User: The target is RuvA from Bacteria, a subunit of the Holliday junction branch migration complex. The binder is a 65-residue minibinder built mainly from two helices.
Target: MIAFLEGTVQNKPEKALIINVGGMGYLVQVPEIVWTETEIGEAISLYIHTHVREDDLSLFGFPTLSDLTFFKQLISVSGIGPKTGLEFFNTNTSIIKGAILSSDIAILSRTPGIGKKTAERMILELRSKIDPNEVEQRTHGHITENIDEDAMDALMSLGYSRGQVYRVLAKAGEAFENTEDCIKYFLQNV
Starting binder: DRSMLKILKLLIRVFLELMKEVKKKMKNSKDNGKEYSELKKQYKRLQHQLKFVKKKLKRKLKESQ
What does the site look like?

Advisor: RuvA works with RuvB to move Holliday junctions during DNA recombination and repair. The site lies late in the target chain, mostly on helices. Target D150, D153 and E180 are acidic, K184 is basic, and A154, L158, I183 and L187 offer greasy surface. S157, T179 and Q188 add polar groups, with Y160 and V190 in loops.

The binder's helix 1 does most of the work. I7, L10, L11, V14, F15 and L18 pack on the target, while K6 pairs with D150, R13 with E180, and E17 and E21 with K184. From helix 2, only K56 takes part, hydrogen-bonding to the backbone of S157.

Every structure and every binding outcome discussed here is computed; none has been measured. "The template" means the best design so far, and each trial is compared with it.

User: The first trial is L10K, on helix 1. How does it fare?

Advisor: It ranks level with the template, so the template stays as it was. L10 packs on target T179, E180 and I183. K10 keeps T179 and E180, drops I183 and gains a salt bridge with D150. A positive charge suits this acidic edge, which probably offsets the lost greasy contact.

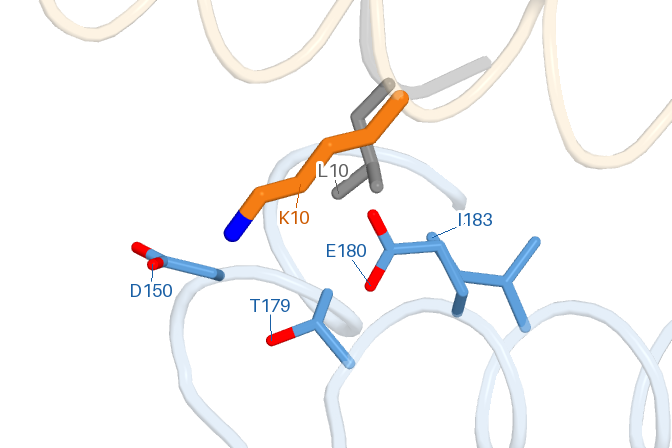
Close-up of L10K, with the old side chain gray, the new one orange and target residues D150, T179, E180 and I183 blue. Dashes in these pictures mark polar contacts in a single prediction; the description keeps to bonds found in a majority of the models.

User: Next is L18W, further along helix 1. Does the larger aromatic ring change the ranking?

Advisor: No, the model sees no real difference, and L18 remains in the template. Both L18 and W18 pack on target K184, L187 and Q188. Around W18, M4 gains S157 and I7 gains D150, but V14 loses K184 and F15 loses L158. The added bulk brings no new partner of its own, which may be why it earns nothing.

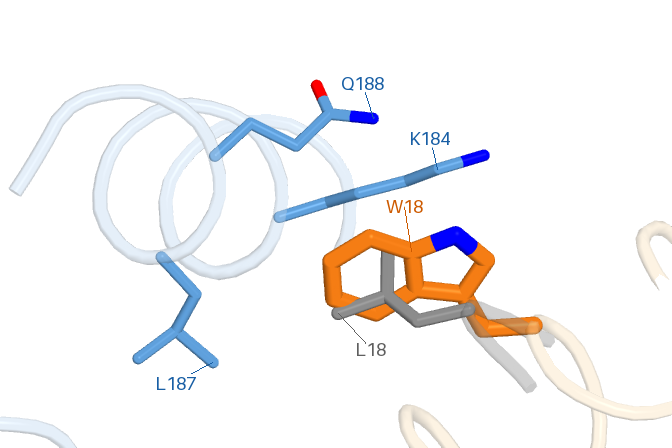
Close-up of L18W beside target residues K184, L187 and Q188.

User: Then V14N, in the middle of helix 1?

Advisor: This edit is less likely to bind, by the model, and V14 stays. V14 packs on target E180, I183 and K184. The model can't place the N14 variant with confidence, so its contacts can't be compared. A likely reason is that asparagine's polar side chain is a poorer match than valine for the greasy I183.

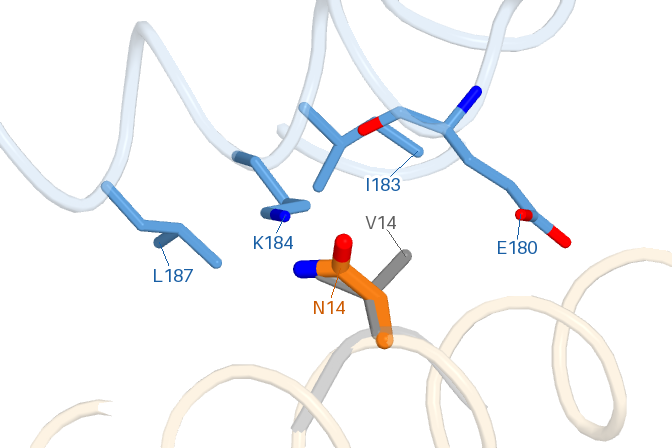
Close-up of V14N, laid onto the earlier design's pose, with target residues E180, I183, K184 and L187.

User: The following trial combines R13N, F15W and E21R, all on helix 1. What happens?

Advisor: The trio ranks worse than the template and is not carried forward. In the template, R13 has a salt bridge with target E180, F15 packs on L158 and L187, and E21 pairs with K184 and hydrogen-bonds to Q188. The variant again has no reliable predicted placement. R13N removes a charge that suits E180, and E21R puts a positive charge where K184 is already positive, so lost charge pairing may contribute. The trial can't separate the three effects, including that of W15.

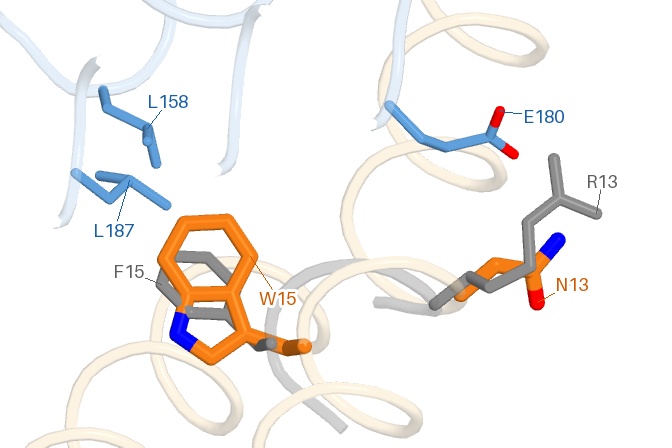
Close-up of F15W and R13N, with target residues L158, E180 and L187.

User: Back to position 10, now with L10I. How does that rank?

Advisor: It ranks better, and I10 joins the template. The contacts don't explain why: L10 packs on target T179, E180 and I183, whereas I10 is listed against T179 alone. Isoleucine is as greasy as leucine and similar in size, so this is a change of shape rather than of chemistry.

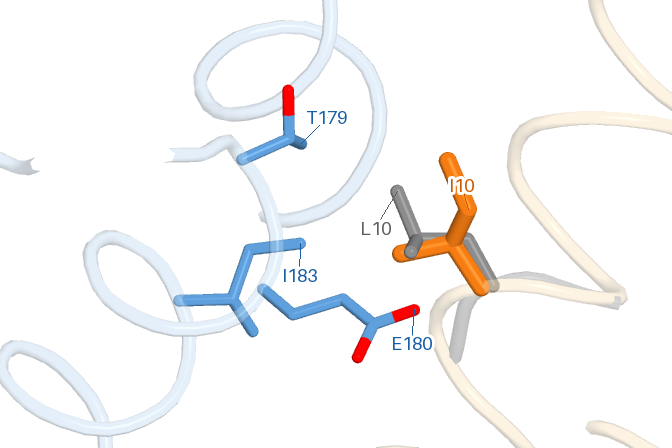
Close-up of L10I, with target residues T179, E180 and I183.

User: The next trial has D1S and N32G in loops, plus F15L on helix 1. What does the model say?

Advisor: The combination is more likely to bind, by the model, and all three edits are carried forward. F15 packs on target L158 and L187, while the smaller L15 only grazes L187. Helix 2 gains instead: R45 hydrogen-bonds to the backbone of L187, and Q49 packs on L158 and hydrogen-bonds to Y160. Less bulk at 15 may leave room for helix 2 to take part. Positions 1 and 32 have no steady target contact before or after, but nothing here isolates the edit responsible.

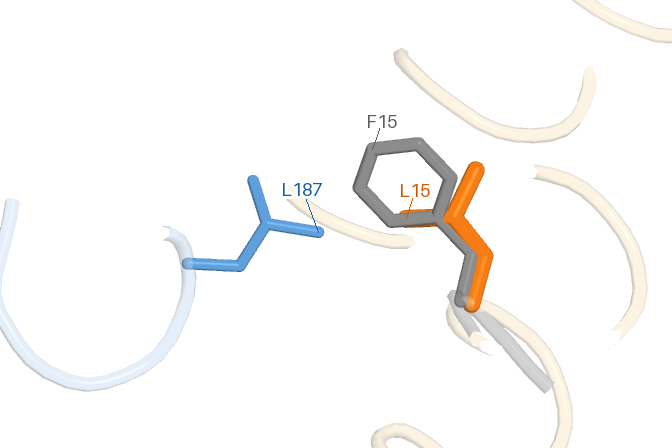
Close-up of F15L, with the old binder laid onto the new pose and target residue L187 drawn.

User: Now L18V on helix 1 and V53A on helix 2, together. Better, worse or level?

Advisor: Better: the pair ranks above the template and becomes part of it. V18 keeps all of L18's partners, target K184, L187 and Q188, with a smaller side chain. V53 has only a marginal contact with L158, and A53 has none.

Elsewhere the picture is mixed. E21 regains its hydrogen bond to Q188, L46 packs on L187, and K56 hydrogen-bonds to the backbone of S157. Against that, K6 loses its salt bridge with D150, I10 loses T179 and L11 loses I183. Trimming both side chains may favor the contacts from helix 2, though the two edits can't be credited separately.

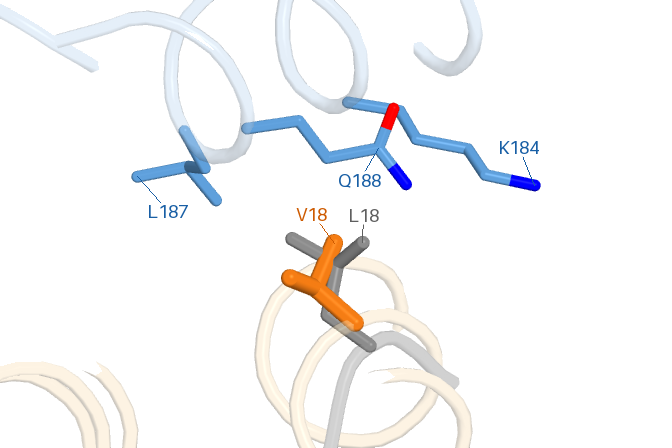
Close-up of L18V, with target residues K184, L187 and Q188.

User: K6E comes next, near the start of helix 1. It reverses the charge; what is the result?

Advisor: The edit ranks better, and E6 enters the template. By this stage K6 is only just within reach of target D150, and E6 has no steady contact. R2 takes over at D150, packing on it, forming a salt bridge and adding a hydrogen bond from its own backbone. A plausible reading is that D150 still gets a positive partner, now from R2, so the lysine at 6 is dispensable.

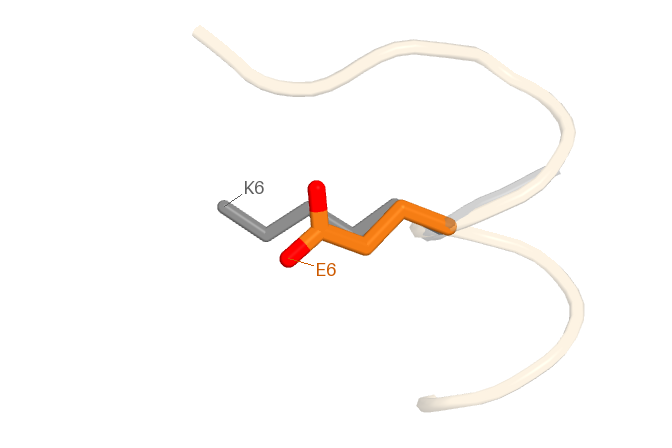
Close-up of K6E, with the old binder laid onto the new pose and no target residue near enough to be drawn.

User: What about I7N on helix 1 with Q49W and K56Q on helix 2?

Advisor: Together they are less likely to bind, by the model, so the template is unchanged. I7 packs on target D150, D153 and A154. N7 keeps D150, with hydrogen bonds to its side chain and backbone, but loses D153 and A154. W49 packs on L158, Y160, L187 and V190, yet gives up Q49's hydrogen bond to Y160. Q56 loses K56's hydrogen bond to the backbone of S157 and is left with a marginal touch. V18 also loses L187 and Q188. The wider reach of W49 evidently doesn't make up for the whole set of changes, but no single edit can be blamed.

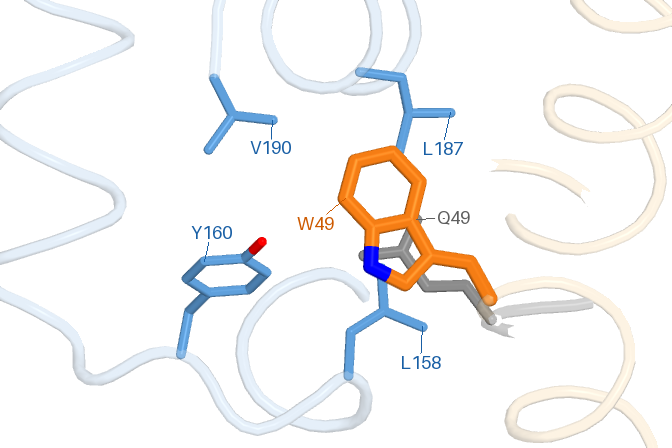
Close-up of Q49W, with target residues L158, Y160, L187 and V190.

User: And K62R, near the end of helix 2?

Advisor: It ranks the same as the template, which keeps K62. Neither side chain has a steady target contact, and both are positively charged, so little is expected to change.

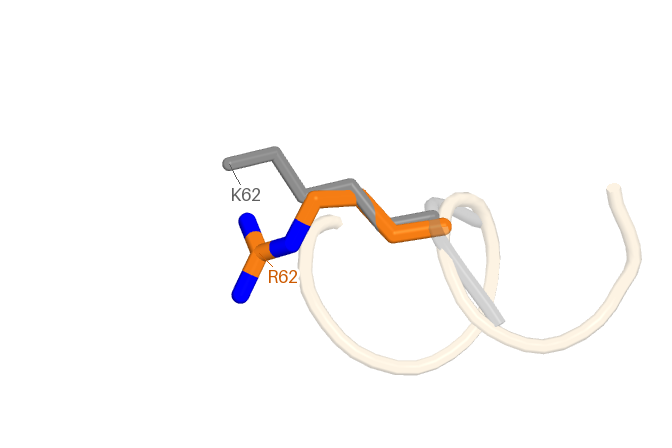
Close-up of K62R, with the old binder laid onto the new pose and no target residue near enough to be drawn.

User: Q42K and Q49E are then tried together on helix 2. Any shift?

Advisor: None that the model can distinguish, and both glutamines stay. Q42 lies at the fringe of target L187 and Q188; K42 packs on Q188 and hydrogen-bonds to its backbone. E49 keeps Q49's packing on L158 and its hydrogen bond to Y160, and also packs on Y160. Glutamate is close to glutamine in size and still polar, which fits the retained contacts. The extra ones don't lift the ranking.

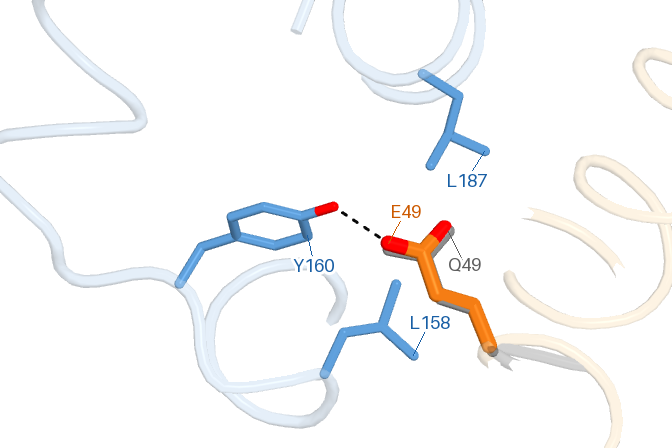
Close-up of Q49E, with target residues L158, Y160 and L187.

User: How do G33S, in the loop, and H48A, on helix 2, do as a pair?

Advisor: They come out even with the template, so G33 and H48 remain. Neither position has a steady target contact before or after. K56 gains packing on target S157, but that small change leaves the ranking where it was.

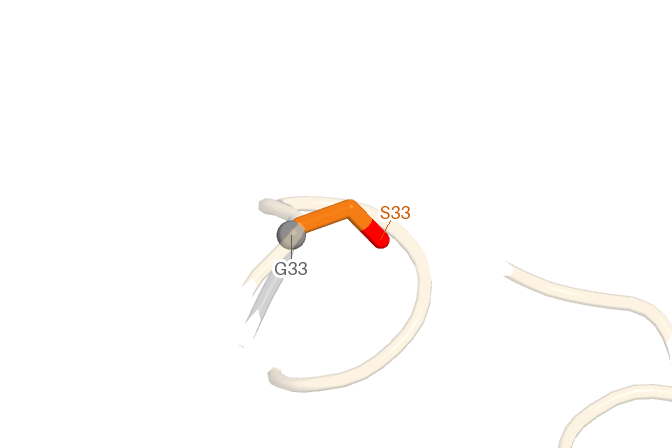
Close-up of G33S, with the old binder laid onto the new pose and no target residue near enough to be drawn.

User: F52H, on helix 2, swaps a greasy ring for a more polar one. What is its outcome?

Advisor: It is about as likely to bind as the template, by the model, and F52 is retained. Both side chains pack on target L158, and H52 adds a hydrogen bond to the backbone of S157. That polar gain may be balanced by the loss of greasy character beside L158.

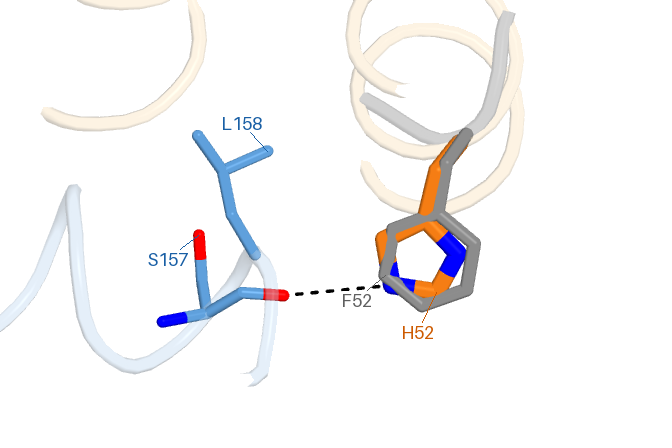
Close-up of F52H, with target residues S157 and L158.

User: Does K25E, late in helix 1, alter anything?

Advisor: The ranking doesn't move, and K25 stays. Neither residue has a steady target contact, so even a reversed charge has little to act on.

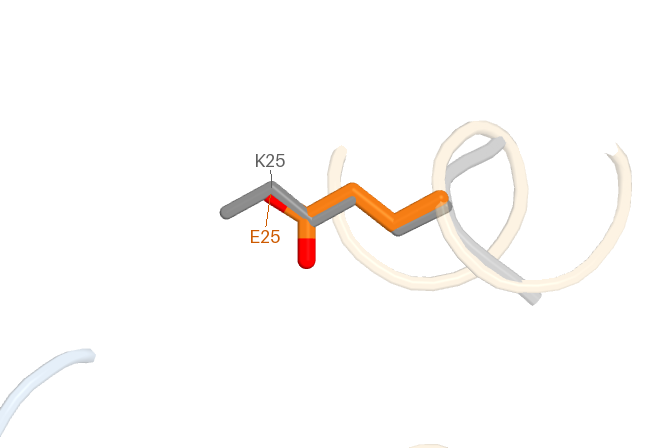
Close-up of K25E, with no target residue near enough to be drawn.

User: And K24E on helix 1 with K30P in the loop?

Advisor: That pair also ranks level, leaving the template as it is. Both positions lack steady target contacts before and after, which fits the flat result.

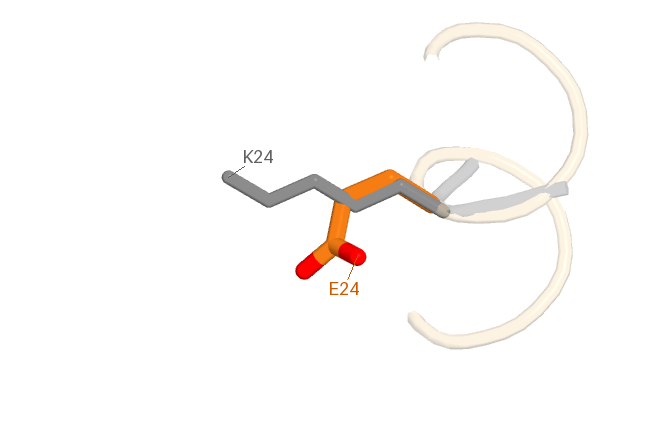
Close-up of K24E, with no target residue near enough to be drawn.

User: So which design is best overall?

Advisor: It is the template that took in K6E, which also carries D1S, L10I, F15L, L18V, N32G and V53A. It ranks far better than the start, and its interface is predicted with confidence.
Final binder: SRSMLEILKILIRVLLEVMKEVKKKMKNSKDGGKEYSELKKQYKRLQHQLKFAKKKLKRKLKESQ

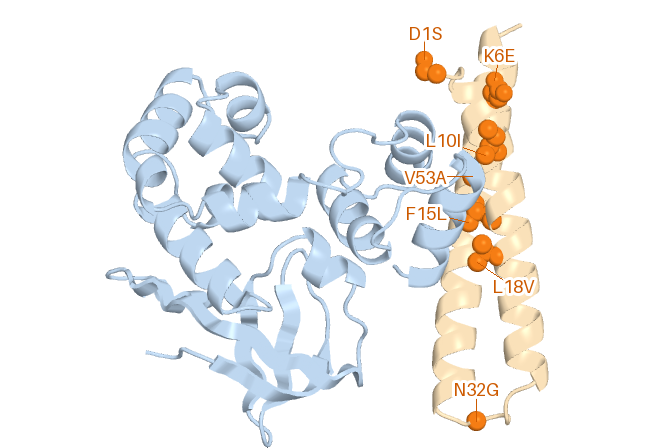
The whole final complex, with the target pale blue, the binder pale orange and the side chains that differ from the start shown as orange spheres.

User: What does this target want from a binder?

Advisor: The predictions favor a helix 1 with a compact greasy face and charges matched to the target. V14 is the clearest case, since V14N alone ranks worse. At 10, isoleucine is preferred to leucine, while lysine is tolerated. At 15 and 18, the better-ranked designs carry leucine and valine, though both arrived with other edits; W18 alone brings no gain. I7 and L11 complete this face, and I7N appears only in a losing combination.

For charge, the final model has R2 at D150, R13 at E180, and E17 and E21 at K184. Keeping those pairings looks sensible, although the trial that disrupts R13 and E21 also changes F15. Position 6 doesn't need its lysine once R2 covers D150.

On helix 2, L46 and F52 supply greasy contacts, Q49 reaches L158 and Y160, and K56 reaches the backbone of S157. Position 49 appears to accept glutamate, and 52 accepts histidine. What to avoid is a polar side chain in place of V14, and, more tentatively, extra bulk at 15 or 49. Edits at positions that don't touch the target, such as 25 and 62, are predicted to change little.